Interviewer: The target is a putative zinc ribbon domain-containing protein from Flavobacteriaceae, with this sequence: MKPVICQSCGLPFTIEISGTNRDGSKNMDYCINCFKNGEFVDHSLSLHELEIKLLEMAEIHNEISLEEAQQIIRILPDLKRWKMSSI

The starting design is a minibinder of 79 residues: PTEAEEDAALDALYVDVNEVIDRGVAAGDSPGVIKATRQELDALVDRYAEAHGLSPTQTLFLKVLSRLLLKHKRKKAAQ

Modelled complex:
Amino acid sequence: MKPVICQSCGLPFTIEISGTNRDGSKNMDYCINCFKNGEFVDHSLSLHELEIKLLEMAEIHNEISLEEAQQIIRILPDLKRWKMSSI
Amino acid sequence: PTEAEEDAALDALYVDVNEVIDRGVAAGDSPGVIKATRQELDALVDRYAEAHGLSPTQTLFLKVLSRLLLKHKRKKAAQ
């Protein structure tokens, strides 16, 4: 199965780490860290806060490279969760 | 290559990725083990990217995916 990009945080995922709908089925728009039981885990998260979290993953936690974080940040406004808020 | 051939190659990559992760988790939680596991995953993705002509962007997302899968399995093992 091809990996998909979480439409909230911009990180890649597969079905193993996908979010869940209210009925418990897998959600393939959002990852497990962003979406559970049909709701966003952090419904008040802003794009700015997410950008900071991505940079922290790179600079503090070494979970991604800075280049990867910056690339993800550039696509965030085009993701499903953020499109309406960026108009 | 056909879509079916691409899917089979990606499935083979996931088998190899999961094998590397499982060995790394079994080897322990020390920073050195985690670093070595990430390096092995990066090398695996680089070989796949070279063999299949992936863009730099596609390659980076596969590397991020491999690290997130490692993090997920380590979290499950710690429970």

How does it sit on the target?

Designer: Its third helix lies across the target's Leu11 to Ile17 stretch and reaches Glu63 and Glu68. Its first helix meets the target's N-terminus, and its second touches target Asn62. These structures, and every effect on binding we discuss, are computed, with nothing measured. Each round compares one change with the parent, the best design so far.

Interviewer: The first change is Thr57Leu, in the binder's third helix, where threonine just grazes target Gln71. What happens?

Designer: It is predicted to be neutral, so the parent stays. Leucine finds no lasting contact with the target, which suggests that its extra hydrophobic surface goes unused.

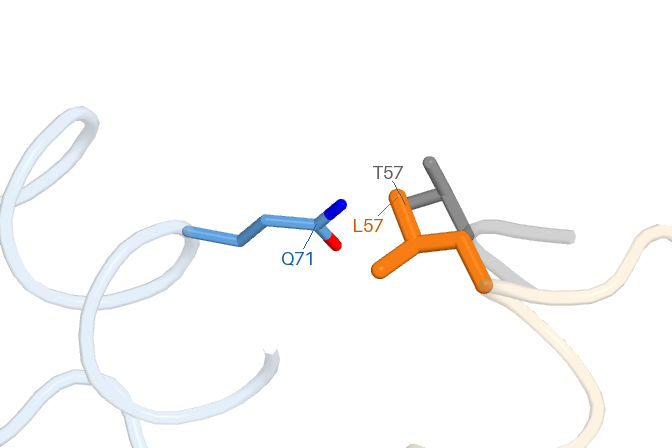
Thr57Leu beside target Gln71, with the old side chain gray, the new one orange and the target residue blue. Throughout, dashed lines are the polar contacts of just the one model drawn; a bond that most other predictions lack is treated as absent in the text.

Interviewer: Further along that helix, Lys73 only brushes target Glu16. What about Lys73Arg?

Designer: That comes out ahead in the prediction and becomes the parent. Arginine forms a salt bridge with Glu16. Both side chains are positive, so the advantage probably lies in arginine's longer reach and its broad guanidinium group, which pairs well with a carboxylate.

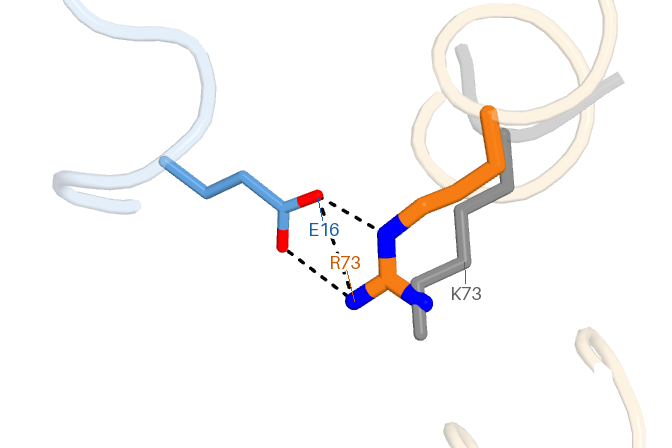
Lys73Arg beside target Glu16.

Interviewer: Binder Leu68, also in the third helix, rests against target Leu11 and Pro12. How does Leu68Asp fare?

Designer: It is predicted to impair binding, and leucine stays. Aspartate only skims target Pro12 and Ile17. Binder Arg38 also loses its hydrogen bond to target Asn62, and binder Val64 its contact with target Glu68. A short, charged group is probably a poor cover for this nonpolar patch.

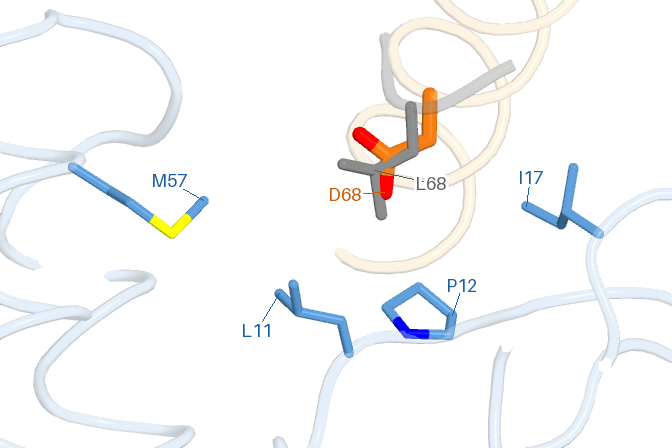
Leu68Asp among target Leu11, Pro12, Ile17 and Met57.

Interviewer: One turn back, binder Leu65 nestles among target Pro3, Pro12, Phe13 and Thr14. What does Leu65Ile do?

Designer: It comes out behind in the prediction and is dropped. Isoleucine keeps Pro3 and Pro12 but loses Phe13 and Thr14, although binder Leu69 gains contact with target Glu16. The two side chains are isomers, so shape is the likely cause: isoleucine branches closer to the backbone and fills the space differently.

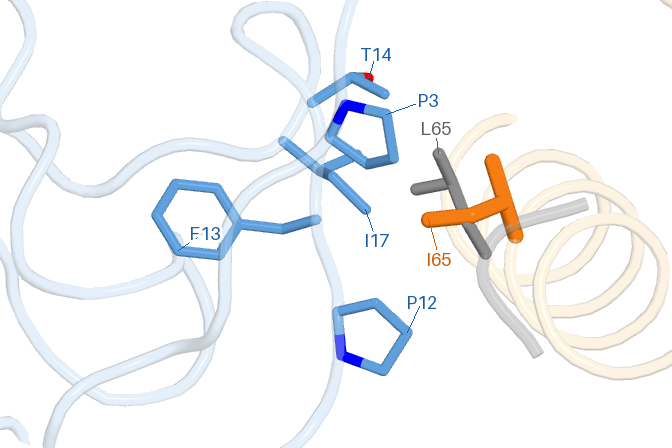
Leu65Ile among target Pro3, Pro12, Phe13, Thr14 and Ile17.

Interviewer: His72, late in the binder's third helix, lies against target Glu16 and Ile17. And His72Ser?

Designer: The change is predicted to be deleterious, so histidine remains. Serine makes only glancing contact with Ile17 and seems too small to cover the surface that the ring does.

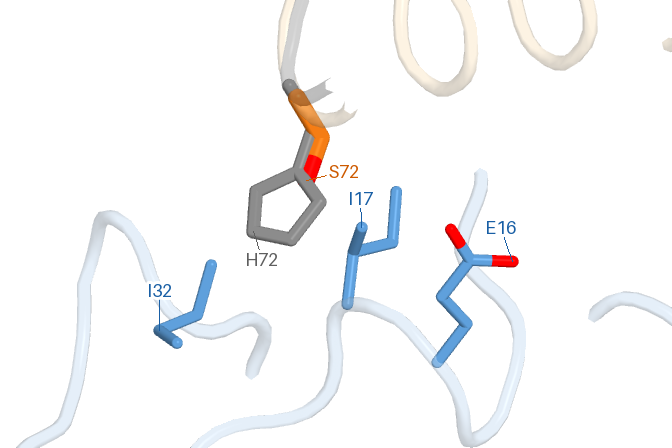
His72Ser near target Glu16, Ile17 and Ile32.

Interviewer: In the binder's first helix, Asp7 lightly touches target Lys2. What comes of Asp7Glu?

Designer: It comes out level in the prediction and is not kept. Glutamate has no stable target contact, so the longer acid apparently offers Lys2 nothing more. Binder Arg38 loses its hydrogen bond to target Asn62, at no evident cost.

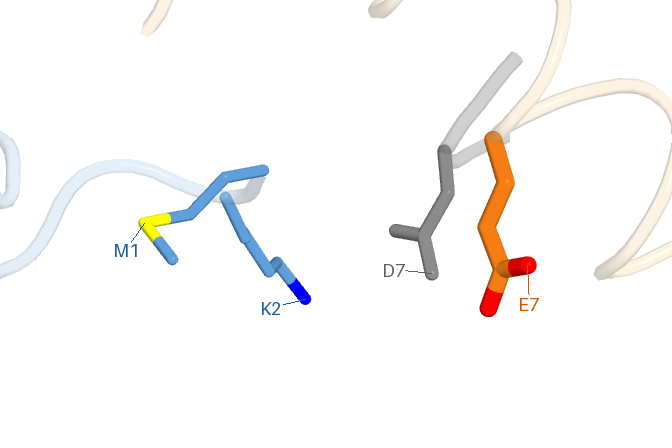
Asp7Glu near target Met1 and Lys2.

Interviewer: Back at binder Leu65, with its contacts to target Pro3, Pro12, Phe13 and Thr14, what about Leu65Gln?

Designer: That is predicted to impair binding severely, and leucine stays. Glutamine touches Pro12 and Thr14 and hydrogen-bonds to the Phe13 backbone, but no longer packs against Pro3 or Phe13. Binder Tyr14 loses its packing with target Met1, while binder Leu60 and Phe61 pick up target Gln71 and Ile75, respectively. The hydrogen bond probably cannot repay the cost of burying a polar amide.

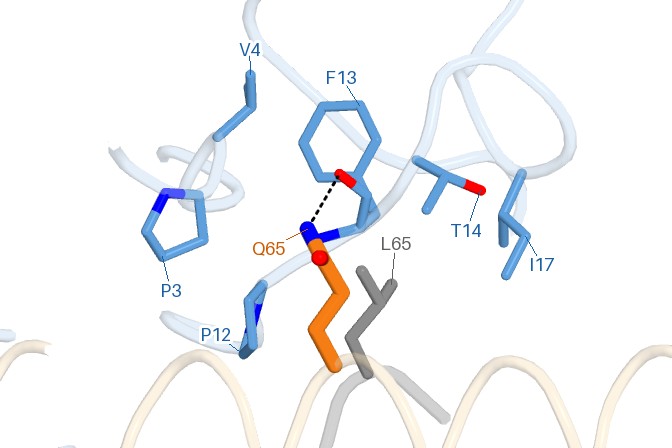
Leu65Gln among target Pro3, Val4, Pro12, Phe13, Thr14 and Ile17.

Interviewer: Leu60, early in the binder's third helix, leans on target Glu68. How does Leu60Met compare?

Designer: It comes out far ahead in the prediction and joins Arg73 in the parent. Methionine lies against both Glu68 and Gln71 on the target's helix. Its longer, flexible chain plausibly fits along the carbon stems of these polar residues, which offer packing surface of their own.

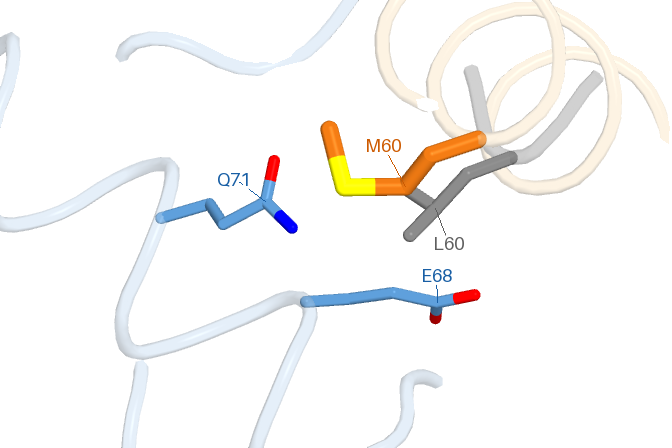
Leu60Met beside target Glu68 and Gln71.

Interviewer: Binder Thr57 still grazes target Gln71. What happens with Thr57His?

Designer: It is predicted to be deleterious, so threonine stays. Histidine hydrogen-bonds to Gln71, and binder Phe61 gains target Pro3 and Val4, while binder Arg73 loses packing against target Glu16. These contacts do not readily explain the result.

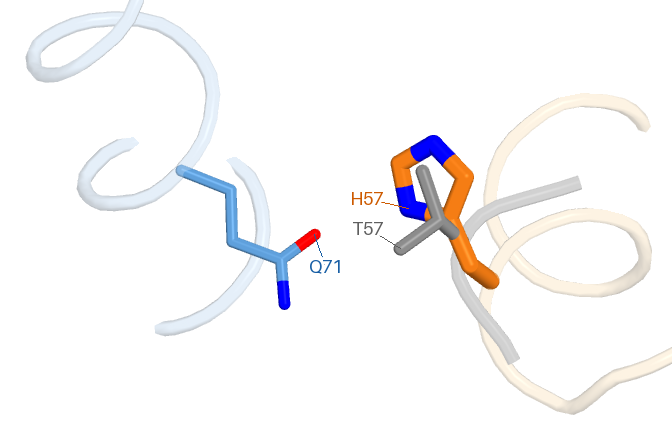
Thr57His beside target Gln71.

Interviewer: In this parent, Asp11 of the binder's first helix has only a faint contact with target Met1. And Asp11Gln?

Designer: The prediction is about the same, and the parent stands. Glutamine touches Met1 just as faintly, suggesting that the negative charge here contributes little.

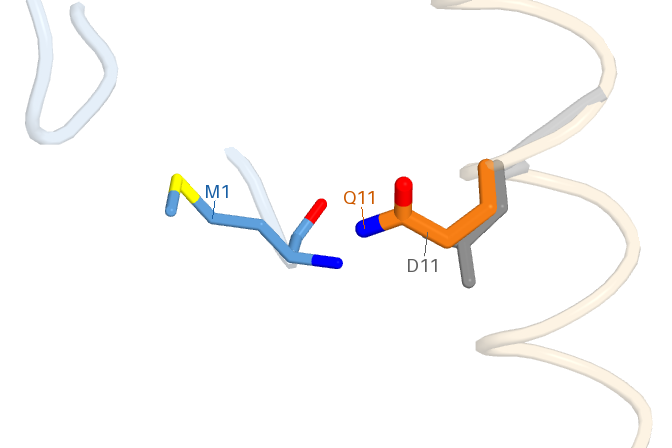
Asp11Gln beside target Met1.

Interviewer: Arg38, in the binder's second helix, now hydrogen-bonds to the backbone of target Asn62 and Glu63. What does Arg38Met do?

Designer: It is predicted to be neutral, and arginine is retained. Methionine merely brushes Asn62. Packing is also lost between binder Leu68 and target Pro12, and between binder Arg73 and target Glu16. Arginine's hydrogen bonds to this loop appear dispensable, perhaps because water can replace them.

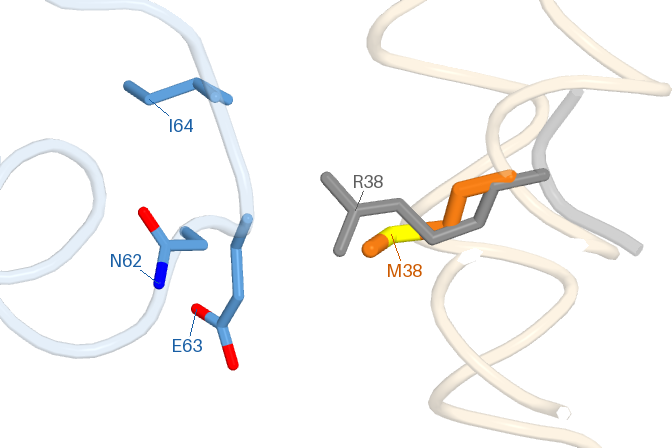
Arg38Met near target Asn62, Glu63 and Ile64.

Interviewer: And Arg38Glu, replacing the same arginine and its bonds to that backbone?

Designer: This one falls behind in the prediction and is set aside. Glutamate holds no steady contact, and binder Lys71 stops packing against target Glu63. Since uncharged methionine is tolerated, the likely trouble is a negative charge placed near Glu63.

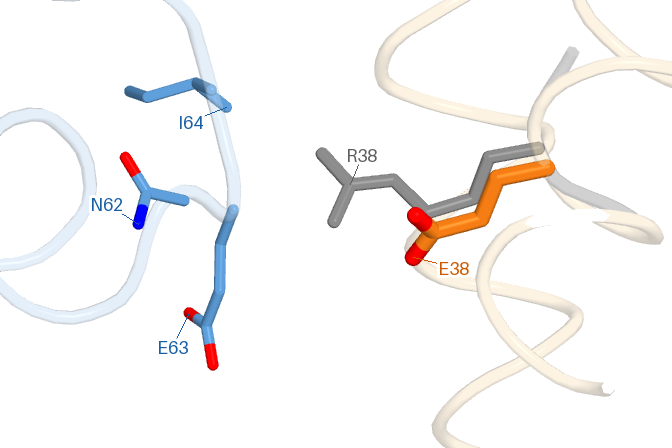
Arg38Glu near target Asn62, Glu63 and Ile64.

Interviewer: Leu69, in the binder's third helix, sits against target Ile17. What is the outcome for Leu69Asp?

Designer: Binding is predicted to be impaired, so leucine stays. Aspartate leaves Ile17, and binder Leu68 and His72 lose target Pro12 and Glu16, respectively. Binder Leu10 also shifts from target Lys2 to Pro3. Removing a hydrophobic contact and adding an acid near Glu16 probably both count against it.

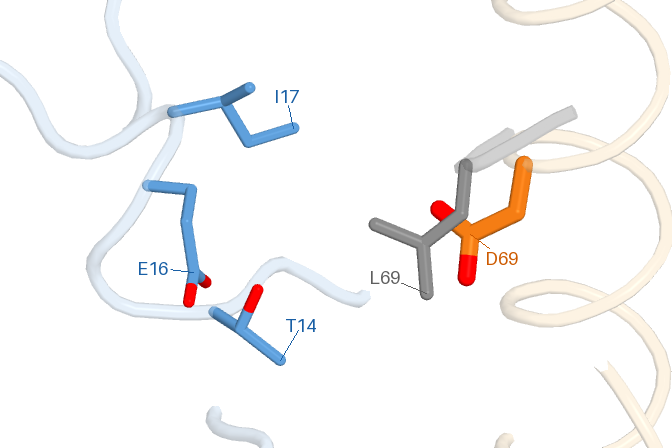
Leu69Asp near target Thr14, Glu16 and Ile17.

Interviewer: Binder Asp7 has no consistent target contact in this parent. What about Asp7Tyr?

Designer: It is predicted to leave binding much as it is, and is not carried forward. Tyrosine does settle against target Lys2, but that contact may be too peripheral to matter.

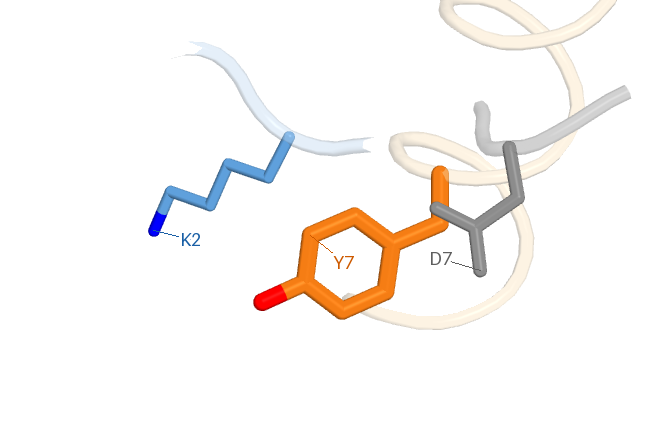
Asp7Tyr beside target Lys2.

Interviewer: Tyr14, in the binder's first helix, rests on target Met1 and hydrogen-bonds to its backbone. How does Tyr14Glu fare?

Designer: It is predicted to be beneficial and enters the parent. Glutamate preserves both interactions. Around it, binder Leu10 gains a backbone-to-backbone hydrogen bond with Met1, and binder Leu13 and Val17 now pack against that methionine. Removing the bulky ring may let the target's N-terminus lie closer along the helix.

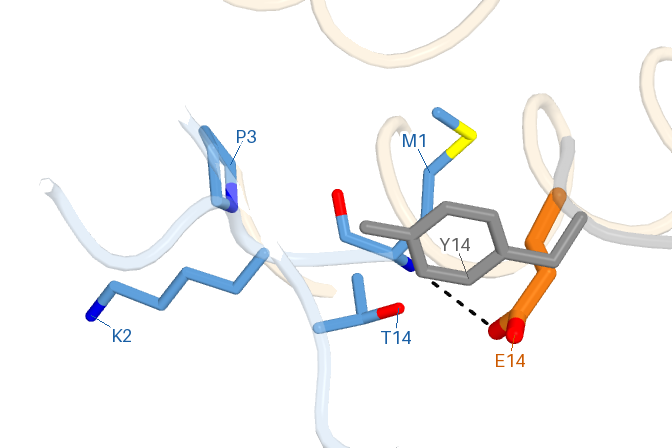
Tyr14Glu near target Met1, Lys2, Pro3 and Thr14.

Interviewer: Binder Leu65 now touches target Met1 as well as Pro3, Pro12, Phe13 and Thr14. What does Leu65Val give?

Designer: A tie in the prediction, so leucine remains. Valine keeps Pro3, Pro12 and Phe13, while binder Leu69 gains target Glu16 and binder Leu68 loses target Pro12. Valine retains the Phe13 packing that isoleucine and glutamine lose, which may explain the difference, though those changes are made in a different parent.

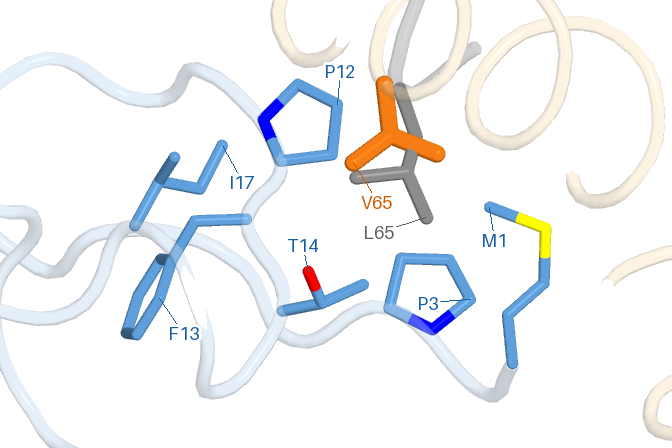
Leu65Val among target Met1, Pro3, Pro12, Phe13, Thr14 and Ile17.

Interviewer: Glu19, in the binder's first helix, makes no lasting contact with the target. And Glu19Ala?

Designer: That is predicted to be neutral, and the parent is unchanged. Alanine has no steady contact either, as expected for a position away from the interface.

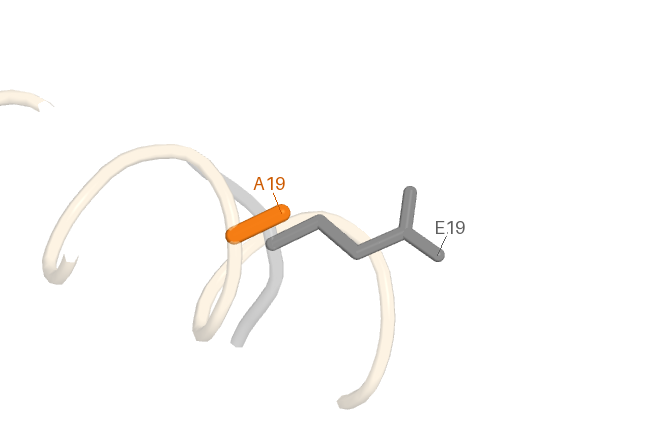
Glu19Ala, with no target residue close enough to be drawn.

Interviewer: Binder Arg73 has its salt bridge with target Glu16. What happens with Arg73Lys?

Designer: The reversal comes out behind in the prediction, so arginine stays. Lysine scarcely reaches Glu16. This mirrors the second round and supports the idea that the geometry of the charged group matters here.

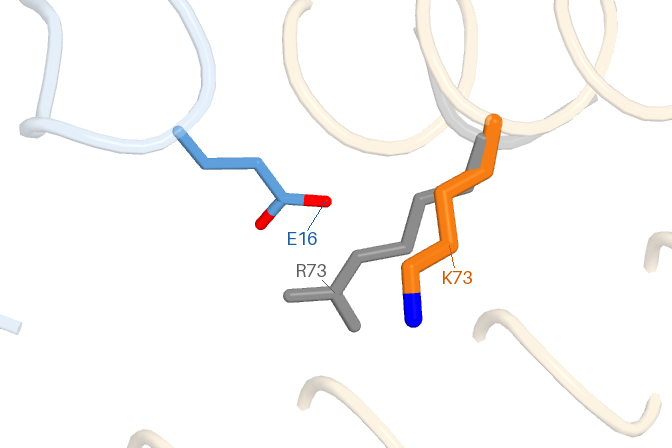
Arg73Lys beside target Glu16.

Interviewer: Which design is best overall?

Designer: The one carrying Tyr14Glu, Leu60Met and Lys73Arg. It comes out far ahead of the start in the prediction, and its interface is modelled with confidence. Its sequence is: PTEAEEDAALDALEVDVNEVIDRGVAAGDSPGVIKATRQELDALVDRYAEAHGLSPTQTMFLKVLSRLLLKHRRKKAAQ

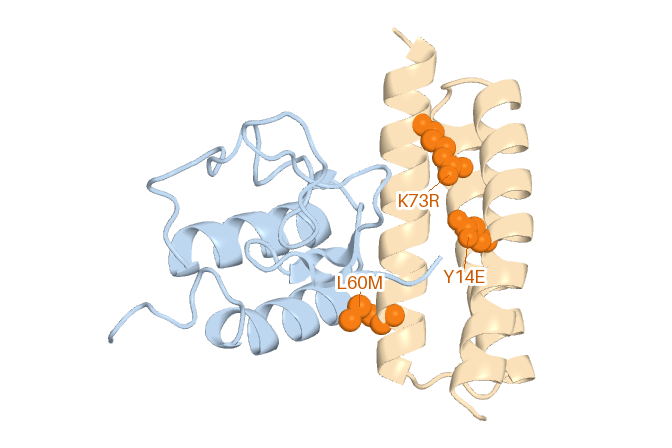
The final complex, with the target pale blue, the binder pale orange and the side chains that differ from the start as orange spheres.

Interviewer: So what does this target want from a binder?

Designer: The predictions favor a third helix with a hydrophobic middle. Binder Leu65, Leu68 and Leu69 cover the patch around target Pro3, Leu11, Pro12, Phe13 and Ile17. Position 65 is sensitive to shape, taking leucine or, in the parent where it is tried, valine. Binder Phe61 and Val64 also cover target Pro12, though no round tests them.

Around that middle, the predictions favor methionine at 60 to span target Glu68 and Gln71, histidine over serine at 72, and arginine at 73 to reach target Glu16. Binder Arg67 and Lys71, also untested, form salt bridges with target Glu68 and Glu63. On the first helix, glutamate is favored over tyrosine at 14, with binder Leu10, Leu13 and Val17 gathered around target Met1.

They disfavor aspartate at binder positions 68 and 69, glutamate at 38, histidine at 57, and isoleucine or especially glutamine at 65. The changes tried at 7, 11 and 19 make little difference. A new hydrogen bond alone is a poor guide here, and the favored designs preserve the nonpolar packing while improving the fit at its edges.